Nanobody design against an Acetobacterium OST-HTH/LOTUS domain-containing protein

Target sequence: MIRNITSEKNGSSQKDIQLKKELIQSFQLIVSENADPSGWANLGLVGSQIAQKHPTFKSKNYGYAKLRSLLEALNLFDIEVRKTANSKNPEALIRNKPQLKVKNAGL

Starting nanobody (VHH) sequence: QVQLQESGGGLVQAGGSLRLSCAASGNFSLSFANGWYRQAPGKEREFVAGIKKDRTAYADSVKGRFTISRDNAKNTVYLQMNSLKPEDTAVYYCAASPRFYTLGYWGQGTQVTVSS

Co-folded model of the target and the binder:
Amino acid sequence: MIRNITSEKNGSSQKDIQLKKELIQSFQLIVSENADPSGWANLGLVGSQIAQKHPTFKSKNYGYAKLRSLLEALNLFDIEVRKTANSKNPEALIRNKPQLKVKNAGL
Amino acid sequence: QVQLQESGGGLVQAGGSLRLSCAASGNFSLSFANGWYRQAPGKEREFVAGIKKDRTAYADSVKGRFTISRDNAKNTVYLQMNSLKPEDTAVYYCAASPRFYTLGYWGQGTQVTVSS
Repeated sequence: MIRNITSEKNGSSQKDIQLKKELIQSFQLIVSENADPSGWANLGLVGSQIAQKHPTFKSKNYGYAKLRSLLEALNLFDIEVRKTANSKNPEALIRNKPQLKVKNAGL
Repeated sequence: QVQLQESGGGLVQAGGSLRLSCAASGNFSLSFANGWYRQAPGKEREFVAGIKKDRTAYADSVKGRFTISRDNAKNTVYLQMNSLKPEDTAVYYCAASPRFYTLGYWGQGTQVTVSS
């Protein structure tokens, strides 16, 4: 028995309930490319890069009103709000979670 | 595959110094970004120092005492730790982030114990 719960919008399928691995990997790469030496990147800049590279992606299509909430739910990122030296207001920062164990996955 | 090997940990008195080394094994250059993290018993792993190209960053608790550097010819990243304090006691992990991967590579850690 196959049950499809689909978003009837552009490209809806069972994959619309779960993000594609390629998209998640692209988010992780965008974070890495924009990170400073501590591994932290400005979340606003990351969001802009995601929108540029993936113009059909909308976090609301996955049930999240904000990109930040979707990224938190993936459990692949740390997100913090900090006052930074280059900003009068606190900024949201994001990093890829450090992998605590290196598995032999042919990396 | 990438494996990272930390060395240089040990027991040292407060005020002393240690130099940690992290070498990548295999036939490839060190990655795009490298860092040191530490984990004390019962605490979460925390950032200590990082290097990306020619920029560095440090946790506030170690600024002015620790220095990260990289020798690309030796595929080795170093952490010079001066003016050590008992609160620096932890397992220290080297991390590398390849340019095109988001998953970091971690060493197995080296124990640093600073006696009061």

The target is an OST-HTH/LOTUS domain-containing protein from Acetobacterium, or possibly one domain of it. The site on the target comprises a helical stretch (Gln28, Leu29, Ser32, Glu33, Asn34), the loop that follows (Ala35 to Gly39), and strand residue Asn96 with loop residues Lys97 and Gln99. All structures and binding outcomes here are computed predictions, not measurements.

Numbering is sequential along each chain and follows no antibody scheme. Residues belong to the nanobody unless marked as the target's. Each design is made from, and compared with, the best design so far, called the parent. The first parent is the starting nanobody, which cannot be placed on the target with confidence.

Thr56→Ile + Ala57→Leu, in CDR2, is predicted to be neutral. The two larger hydrophobic side chains leave the nanobody without a defined binding mode, so there are no contacts to compare. Neither change is kept.

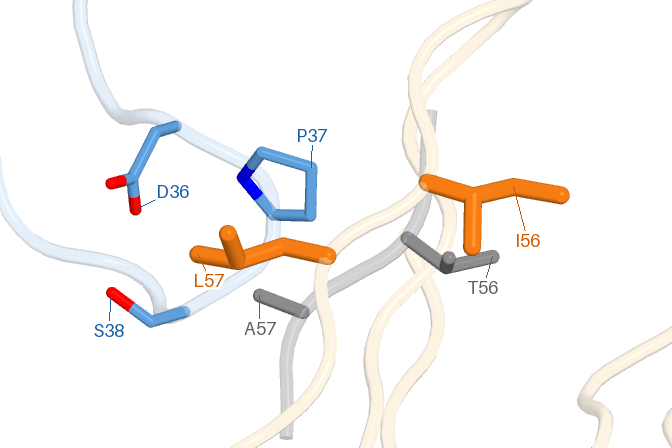
Thr56→Ile + Ala57→Leu near target Asp36, Pro37 and Ser38, with old side chains in gray, new ones in orange and target residues in blue. Only one of the repeated predictions is pictured each time, with dashes for its possible hydrogen bonds; the text counts only contacts that most of the models share.

Lys52→Ile + Tyr105→Ile scores below the parent. It removes a positive charge from CDR2 and an aromatic ring from CDR3. Neither this design nor the parent docks reliably, so contacts cannot explain the drop.

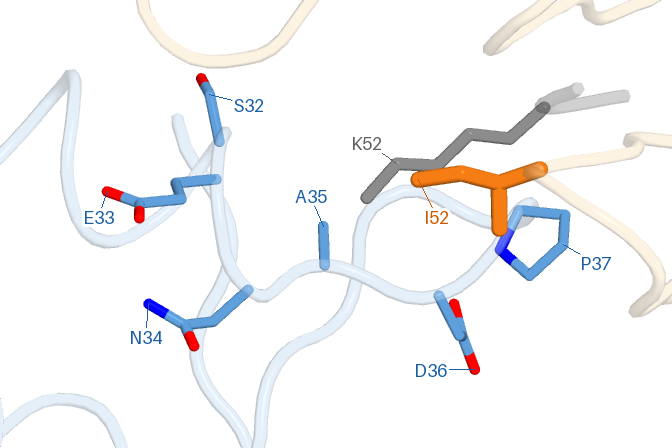
Lys52→Ile beside target residues Ser32 to Pro37.

Leu103→Tyr, in CDR3, leaves predicted affinity about the same. A ring and a hydroxyl at this position are not enough to settle the nanobody on the target, and the starting sequence remains the parent.

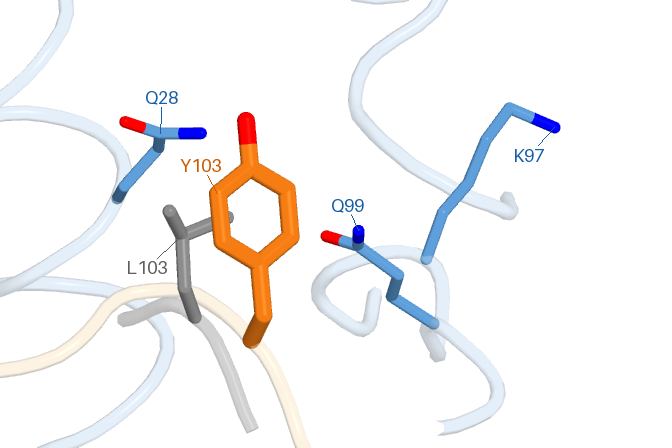
Leu103→Tyr with target Gln28, Lys97 and Gln99.

With Ser97→Leu, in CDR3, predicted affinity is higher, and this design becomes the parent. The nanobody now has a defined position: Phe32 rests against target Ser32 and Glu33, Arg55 and Ala57 against target Pro37, and Leu103 against target Gln99. Leu97 itself only grazes target Ser32. So little direct contact suggests that replacing a small polar side chain with a larger hydrophobic one helps partly by organizing CDR3.

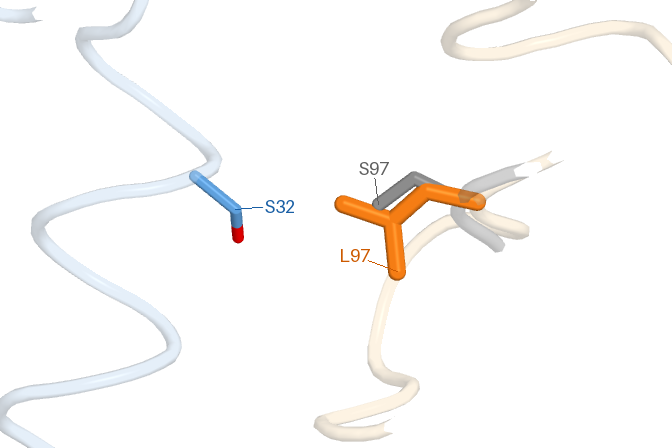
Ser97→Leu next to target Ser32.

Gly50→Asp + Ala57→Pro, both in CDR2, is expected to reduce affinity sharply. In the parent, Gly50 lies just within reach of target Pro37 and Ala57 sits against it, whereas the new design has no reliable placement. Aspartate may put bulk and charge where there is little room, and proline may distort the backbone, but the pair does not separate these effects.

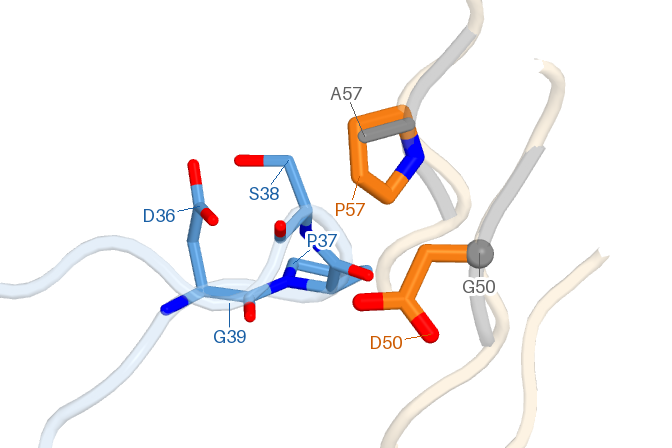
Gly50→Asp + Ala57→Pro laid onto the parent's pose, with target Asp36 to Gly39.

Phe32→Tyr, in CDR1, scores level with the parent. Phenylalanine lies against target Ser32 and Glu33, while tyrosine makes a hydrogen bond to target Glu33. The polar contact seems worth about as much as the packing it replaces, and Phe32 stays.

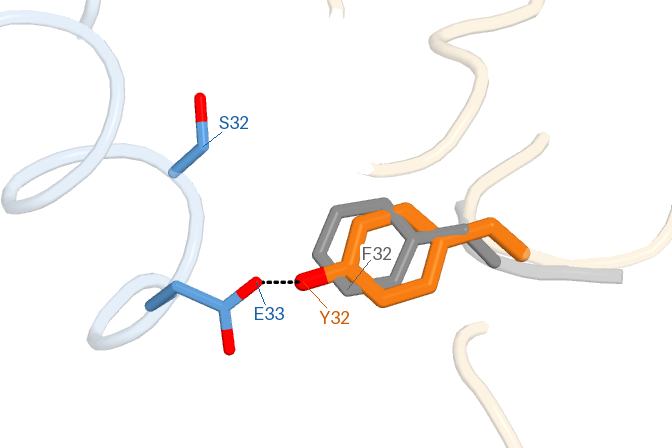
Phe32→Tyr with target Ser32 and Glu33.

Arg55→Lys + Tyr105→His is predicted to be deleterious. In the parent, Arg55 of CDR2 leans on target Pro37 and Tyr105 of CDR3 on target Lys101. After the changes the docking is uncertain. Lysine keeps the charge and histidine keeps a ring, but each offers less packing surface, which could account for the loss at either position.

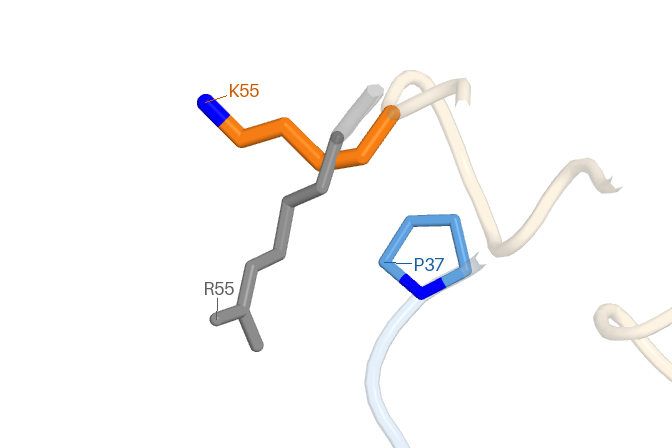
Arg55→Lys beside target Pro37.

For Leu97→Ser + Leu103→Phe, predicted affinity is lower. These CDR3 leucines meet target Ser32 (lightly) and target Gln99, respectively, and without them the binding mode is undefined again. The return to serine is the likely cause, since it undoes the change that first positioned the nanobody. The effect of Phe103 alone is unknown.

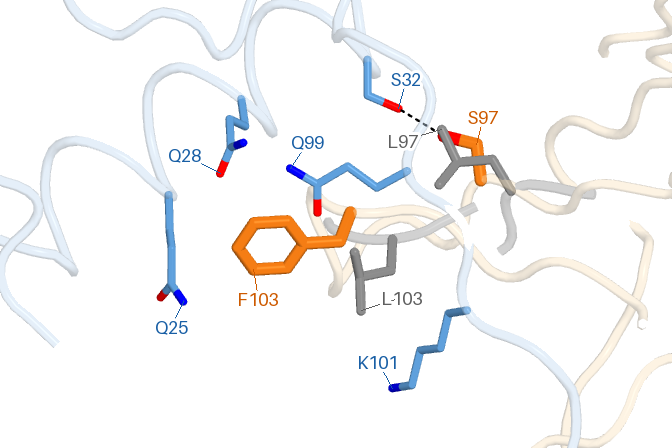
Leu97→Ser + Leu103→Phe with target Gln28, Ser32, Gln99 and Lys101.

Lys53→Arg + Leu97→Glu scores below the parent. Lys53, in CDR2, has no consistent target contact to lose, while glutamate puts a negative charge where leucine brushed target Ser32. The design finds no dependable position, plausibly because 97 needs a nonpolar side chain, although Arg53 may contribute.

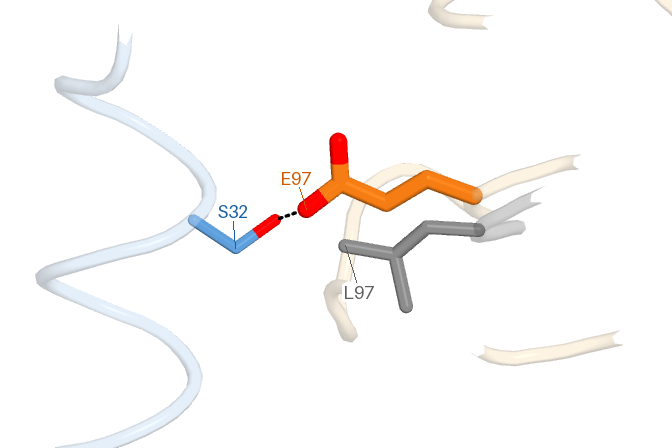
Leu97→Glu next to target Ser32.

Leu97→Gly + Phe100→Tyr, both in CDR3, is expected to reduce affinity. The parent's Phe100 makes glancing contact with target Leu29 and Glu33, but the new design is too uncertainly placed to show what an added hydroxyl does there. Glycine removes the side chain at 97 and may loosen the loop, consistent with the other replacements of this leucine.

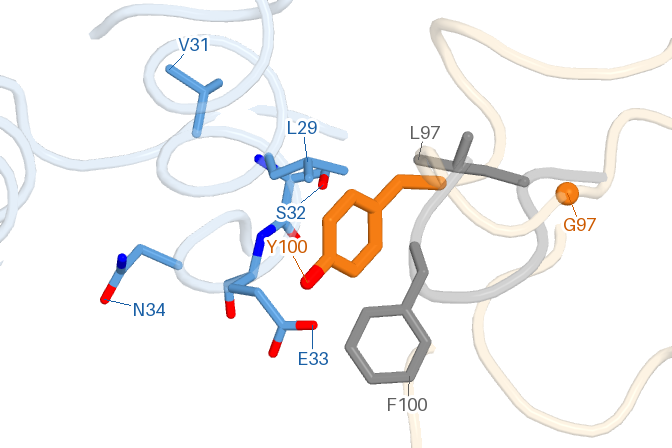
Leu97→Gly + Phe100→Tyr laid onto the parent's pose, with target Leu29, Ser32 and Glu33.

Ala57→Pro + Phe100→Ile scores far below the parent. The pair alters both the CDR2 contact with target Pro37 and the light CDR3 contact with the target helix, and no clear binding mode survives. Pro57 has now appeared in two large predicted losses, which makes it suspect, though both involve a second change.

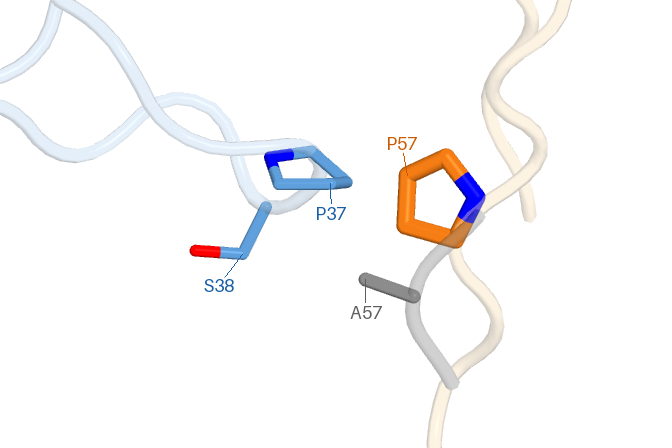
Ala57→Pro with target Pro37 and Ser38.

Phe32→Trp + Phe100→Ser is predicted to be strongly deleterious. Both phenylalanines border target Glu33 in the parent, one from CDR1 and one from CDR3, and the new design does not dock convincingly. Tryptophan may be too large for a place that accepts tyrosine, or serine may remove a ring that supports CDR3.

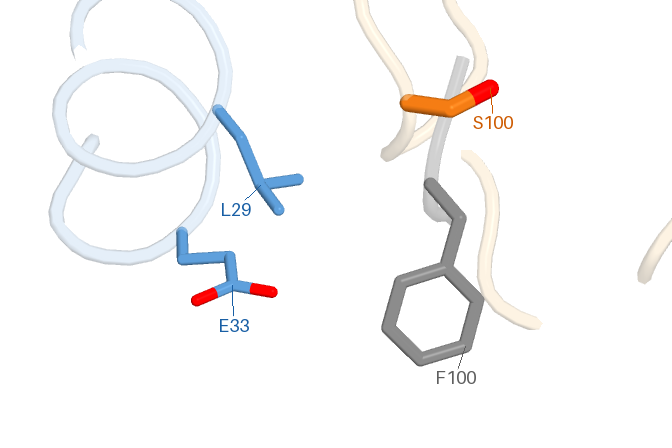
Phe100→Ser with target Leu29 and Glu33.

Gly50→Tyr gives much lower predicted affinity. Glycine, which has no side chain, just reaches target Pro37, and with tyrosine the nanobody loses its defined position. This single change shows that position 50 is sensitive in its own right, probably because a side chain takes up space the target loop needs.

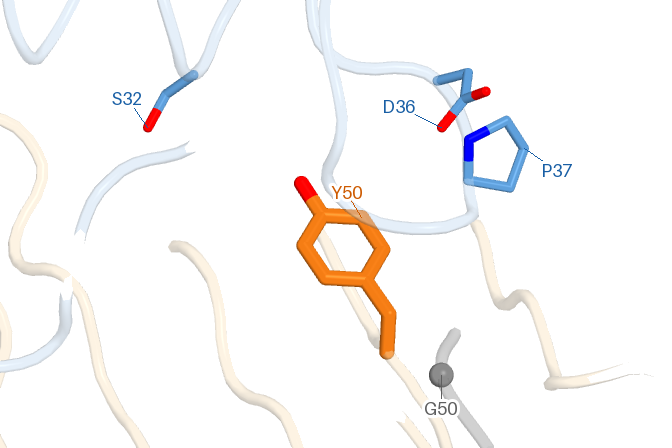
Gly50→Tyr near target Ser32, Asp36 and Pro37.

Thr102→Ile + Leu103→Tyr, in CDR3, scores above the parent, and both changes are carried forward. Their partners stay the same: target Gln25, Gln28 and Leu29 for position 102, and target Gln99 for 103. Framework Arg45 also gains a contact with target Leu100. Isoleucine keeps threonine's branched shape but is wholly nonpolar, which may suit target Leu29 better. Tyr103 alone was neutral, but in a nanobody with no defined position, so the gain cannot be assigned to either change.

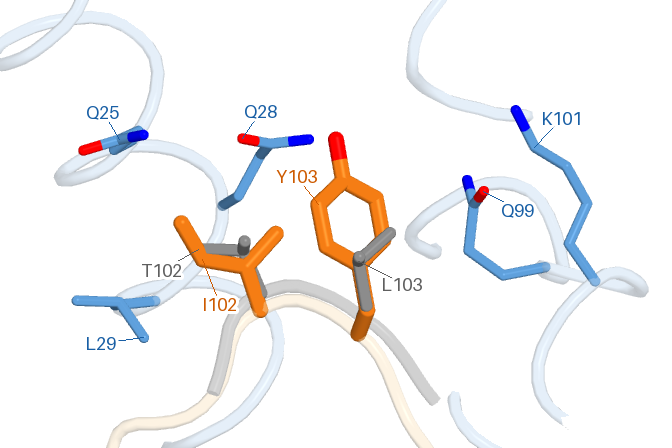
Thr102→Ile + Leu103→Tyr with target Gln25, Gln28, Leu29 and Gln99.

With Phe32→Leu + Arg99→Ile, predicted affinity is far lower. Both original residues engage target Glu33, Phe32 by packing and Arg99, in CDR3, through a salt bridge. Isoleucine cannot pair with that carboxylate, and leucine lacks the flat aromatic face. The docking becomes unreliable, possibly because two holds on the same target residue are weakened at once.

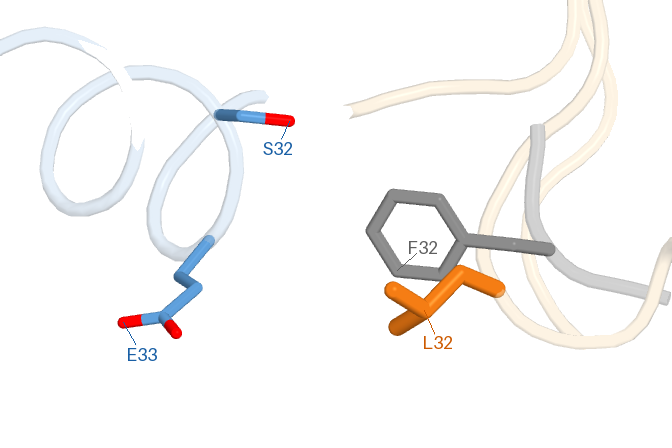
Phe32→Leu with target Ser32 and Glu33.

Ala33→Ile + Gly104→Phe is expected to enhance affinity greatly, and this design becomes the parent. Neither small residue had a consistent target contact. Now Ile33, in CDR1, rests on target Ala35, and Phe104, in CDR3, covers target Gly39. Such small target residues plausibly leave room for larger hydrophobic partners.

The nanobody also shifts. Leu97 now packs against target Ser32, and the backbones of Tyr101 and Ile102 form hydrogen bonds to that serine. In exchange, Arg45 leaves target Leu100, Ile102 leaves target Gln25, and Lys52 loses its hydrogen bond to the backbone of target Ser32. The gain may owe as much to this reseating as to the new side chains, and it belongs to the pair.

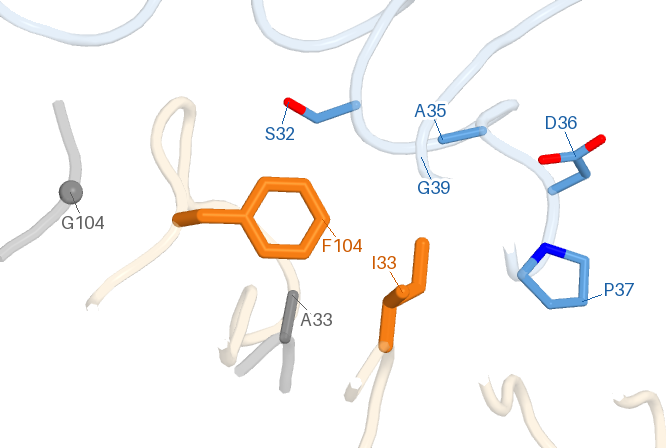
Ala33→Ile + Gly104→Phe with target Ser32, Ala35, Pro37 and Gly39.

Phe32→Tyr, made in this new parent, is predicted to be neutral. Tyrosine exchanges packing against target Glu33 for hydrogen bonds to the backbone of target Ser32 and Glu33, while Lys52 loses its own bond to the backbone of target Glu33. The gains and losses appear to cancel, and Phe32 is retained.

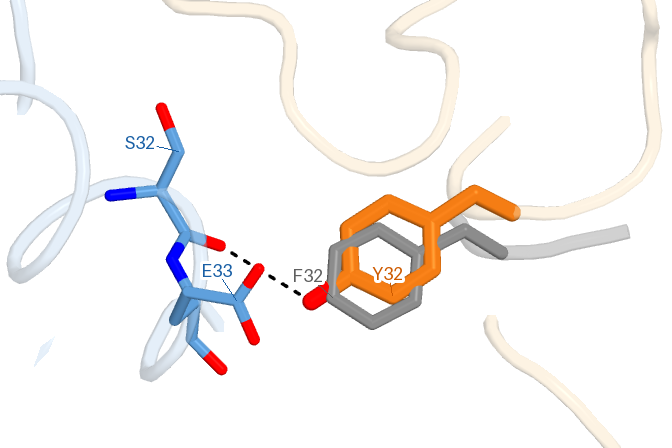
Phe32→Tyr beside target Ser32 and Glu33.

Gly50→Asn scores far below the parent. Glycine still skims target Pro37, and with asparagine the nanobody can no longer be placed reliably. A modest polar side chain thus fares as poorly as bulky tyrosine, suggesting that this position needs either the space or the backbone freedom of glycine.

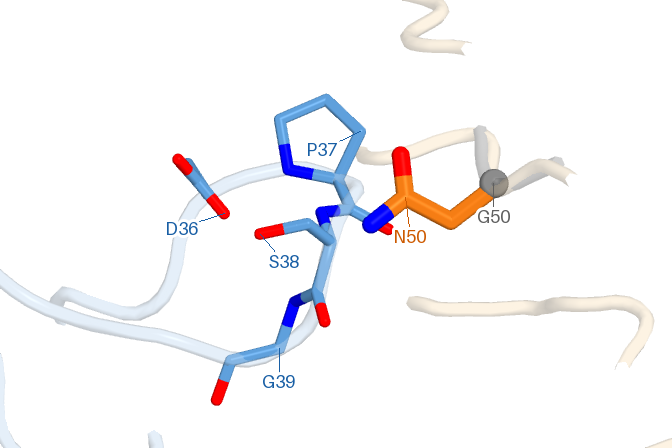
Gly50→Asn laid onto the parent's pose, with target Asp36 to Gly39.

Ile33→Tyr + Leu97→Ile is expected to reduce affinity substantially. Tyr33 gives up target Ala35 to lie against target Pro37 and hydrogen bond to its backbone, while Ile97 keeps only a faint contact with target Ser32. The nanobody shifts, bringing Ala57 onto target Ser38 and Phe104 onto target Pro98, and restoring the bond from Lys52 to the backbone of target Ser32. However, CDR3 loses its backbone hydrogen bonds from Tyr101 and Ile102 to target Ser32, and from Ile102 to target Asn96. Those bonds seem to matter more than the new contacts, and either change could be responsible.

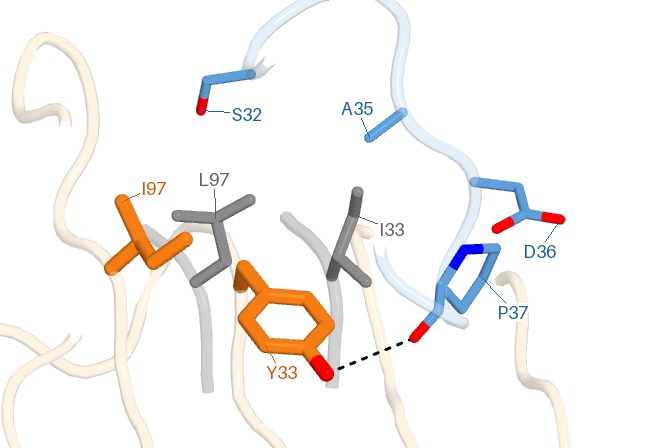
Ile33→Tyr + Leu97→Ile with target Ser32, Ala35, Asp36 and Pro37.

The best design overall carries Ala33→Ile + Ser97→Leu + Thr102→Ile + Leu103→Tyr + Gly104→Phe. Its predicted affinity is far higher than that of the starting nanobody, and its interface is modelled with moderate confidence.

Final sequence: QVQLQESGGGLVQAGGSLRLSCAASGNFSLSFINGWYRQAPGKEREFVAGIKKDRTAYADSVKGRFTISRDNAKNTVYLQMNSLKPEDTAVYYCAALPRFYIYFYWGQGTQVTVSS

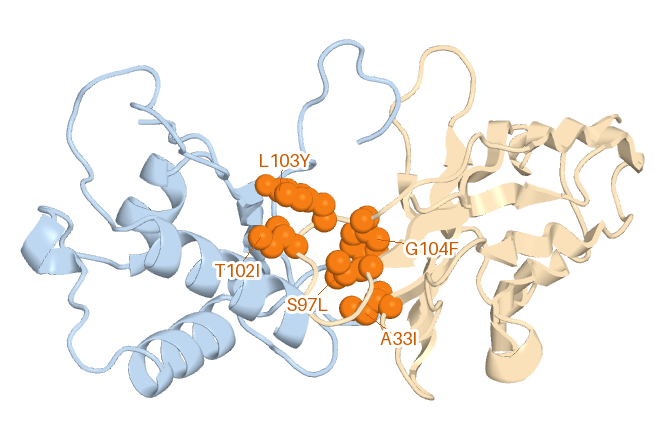
The final complex, with the target in pale blue, the nanobody in pale orange and side chains that differ from the start as orange spheres.

Against this target, the predictions favor a CDR3 whose backbone lies close enough to form hydrogen bonds: Phe100 to target Glu33, Tyr101 to target Ser32, and Ile102 to target Ser32 and Asn96. Leucine at 97, against target Ser32, is the only change predicted to help on its own. Alongside it, the favored design has a branched hydrophobic residue at 102 against target Gln28, Leu29 and Asn96, and a tyrosine at 103 that hydrogen bonds to target Gln28 and rests on target Gln99. Hydrophobic Ile33 and Phe104 cover target Ala35 and Gly39. Target Glu33 is met by the positive charge of Arg99 and by aromatic rings at 100 and 32, with phenylalanine or tyrosine serving at 32. Lys52, Arg55 and Ala57 surround target Pro37, Lys52 also bonds to the backbone of target Glu33 and Ala35, and framework Phe47 lies against target Ser38.

The clearest thing to avoid is replacing Gly50. On the weaker evidence of paired changes, the predictions also disfavor proline at 57, tyrosine at 33, leucine or tryptophan at 32, and the loss of Leu97, Arg99 or Phe100. They do not reward new hydrogen bonds that come at the expense of existing ones, particularly those of the CDR3 backbone.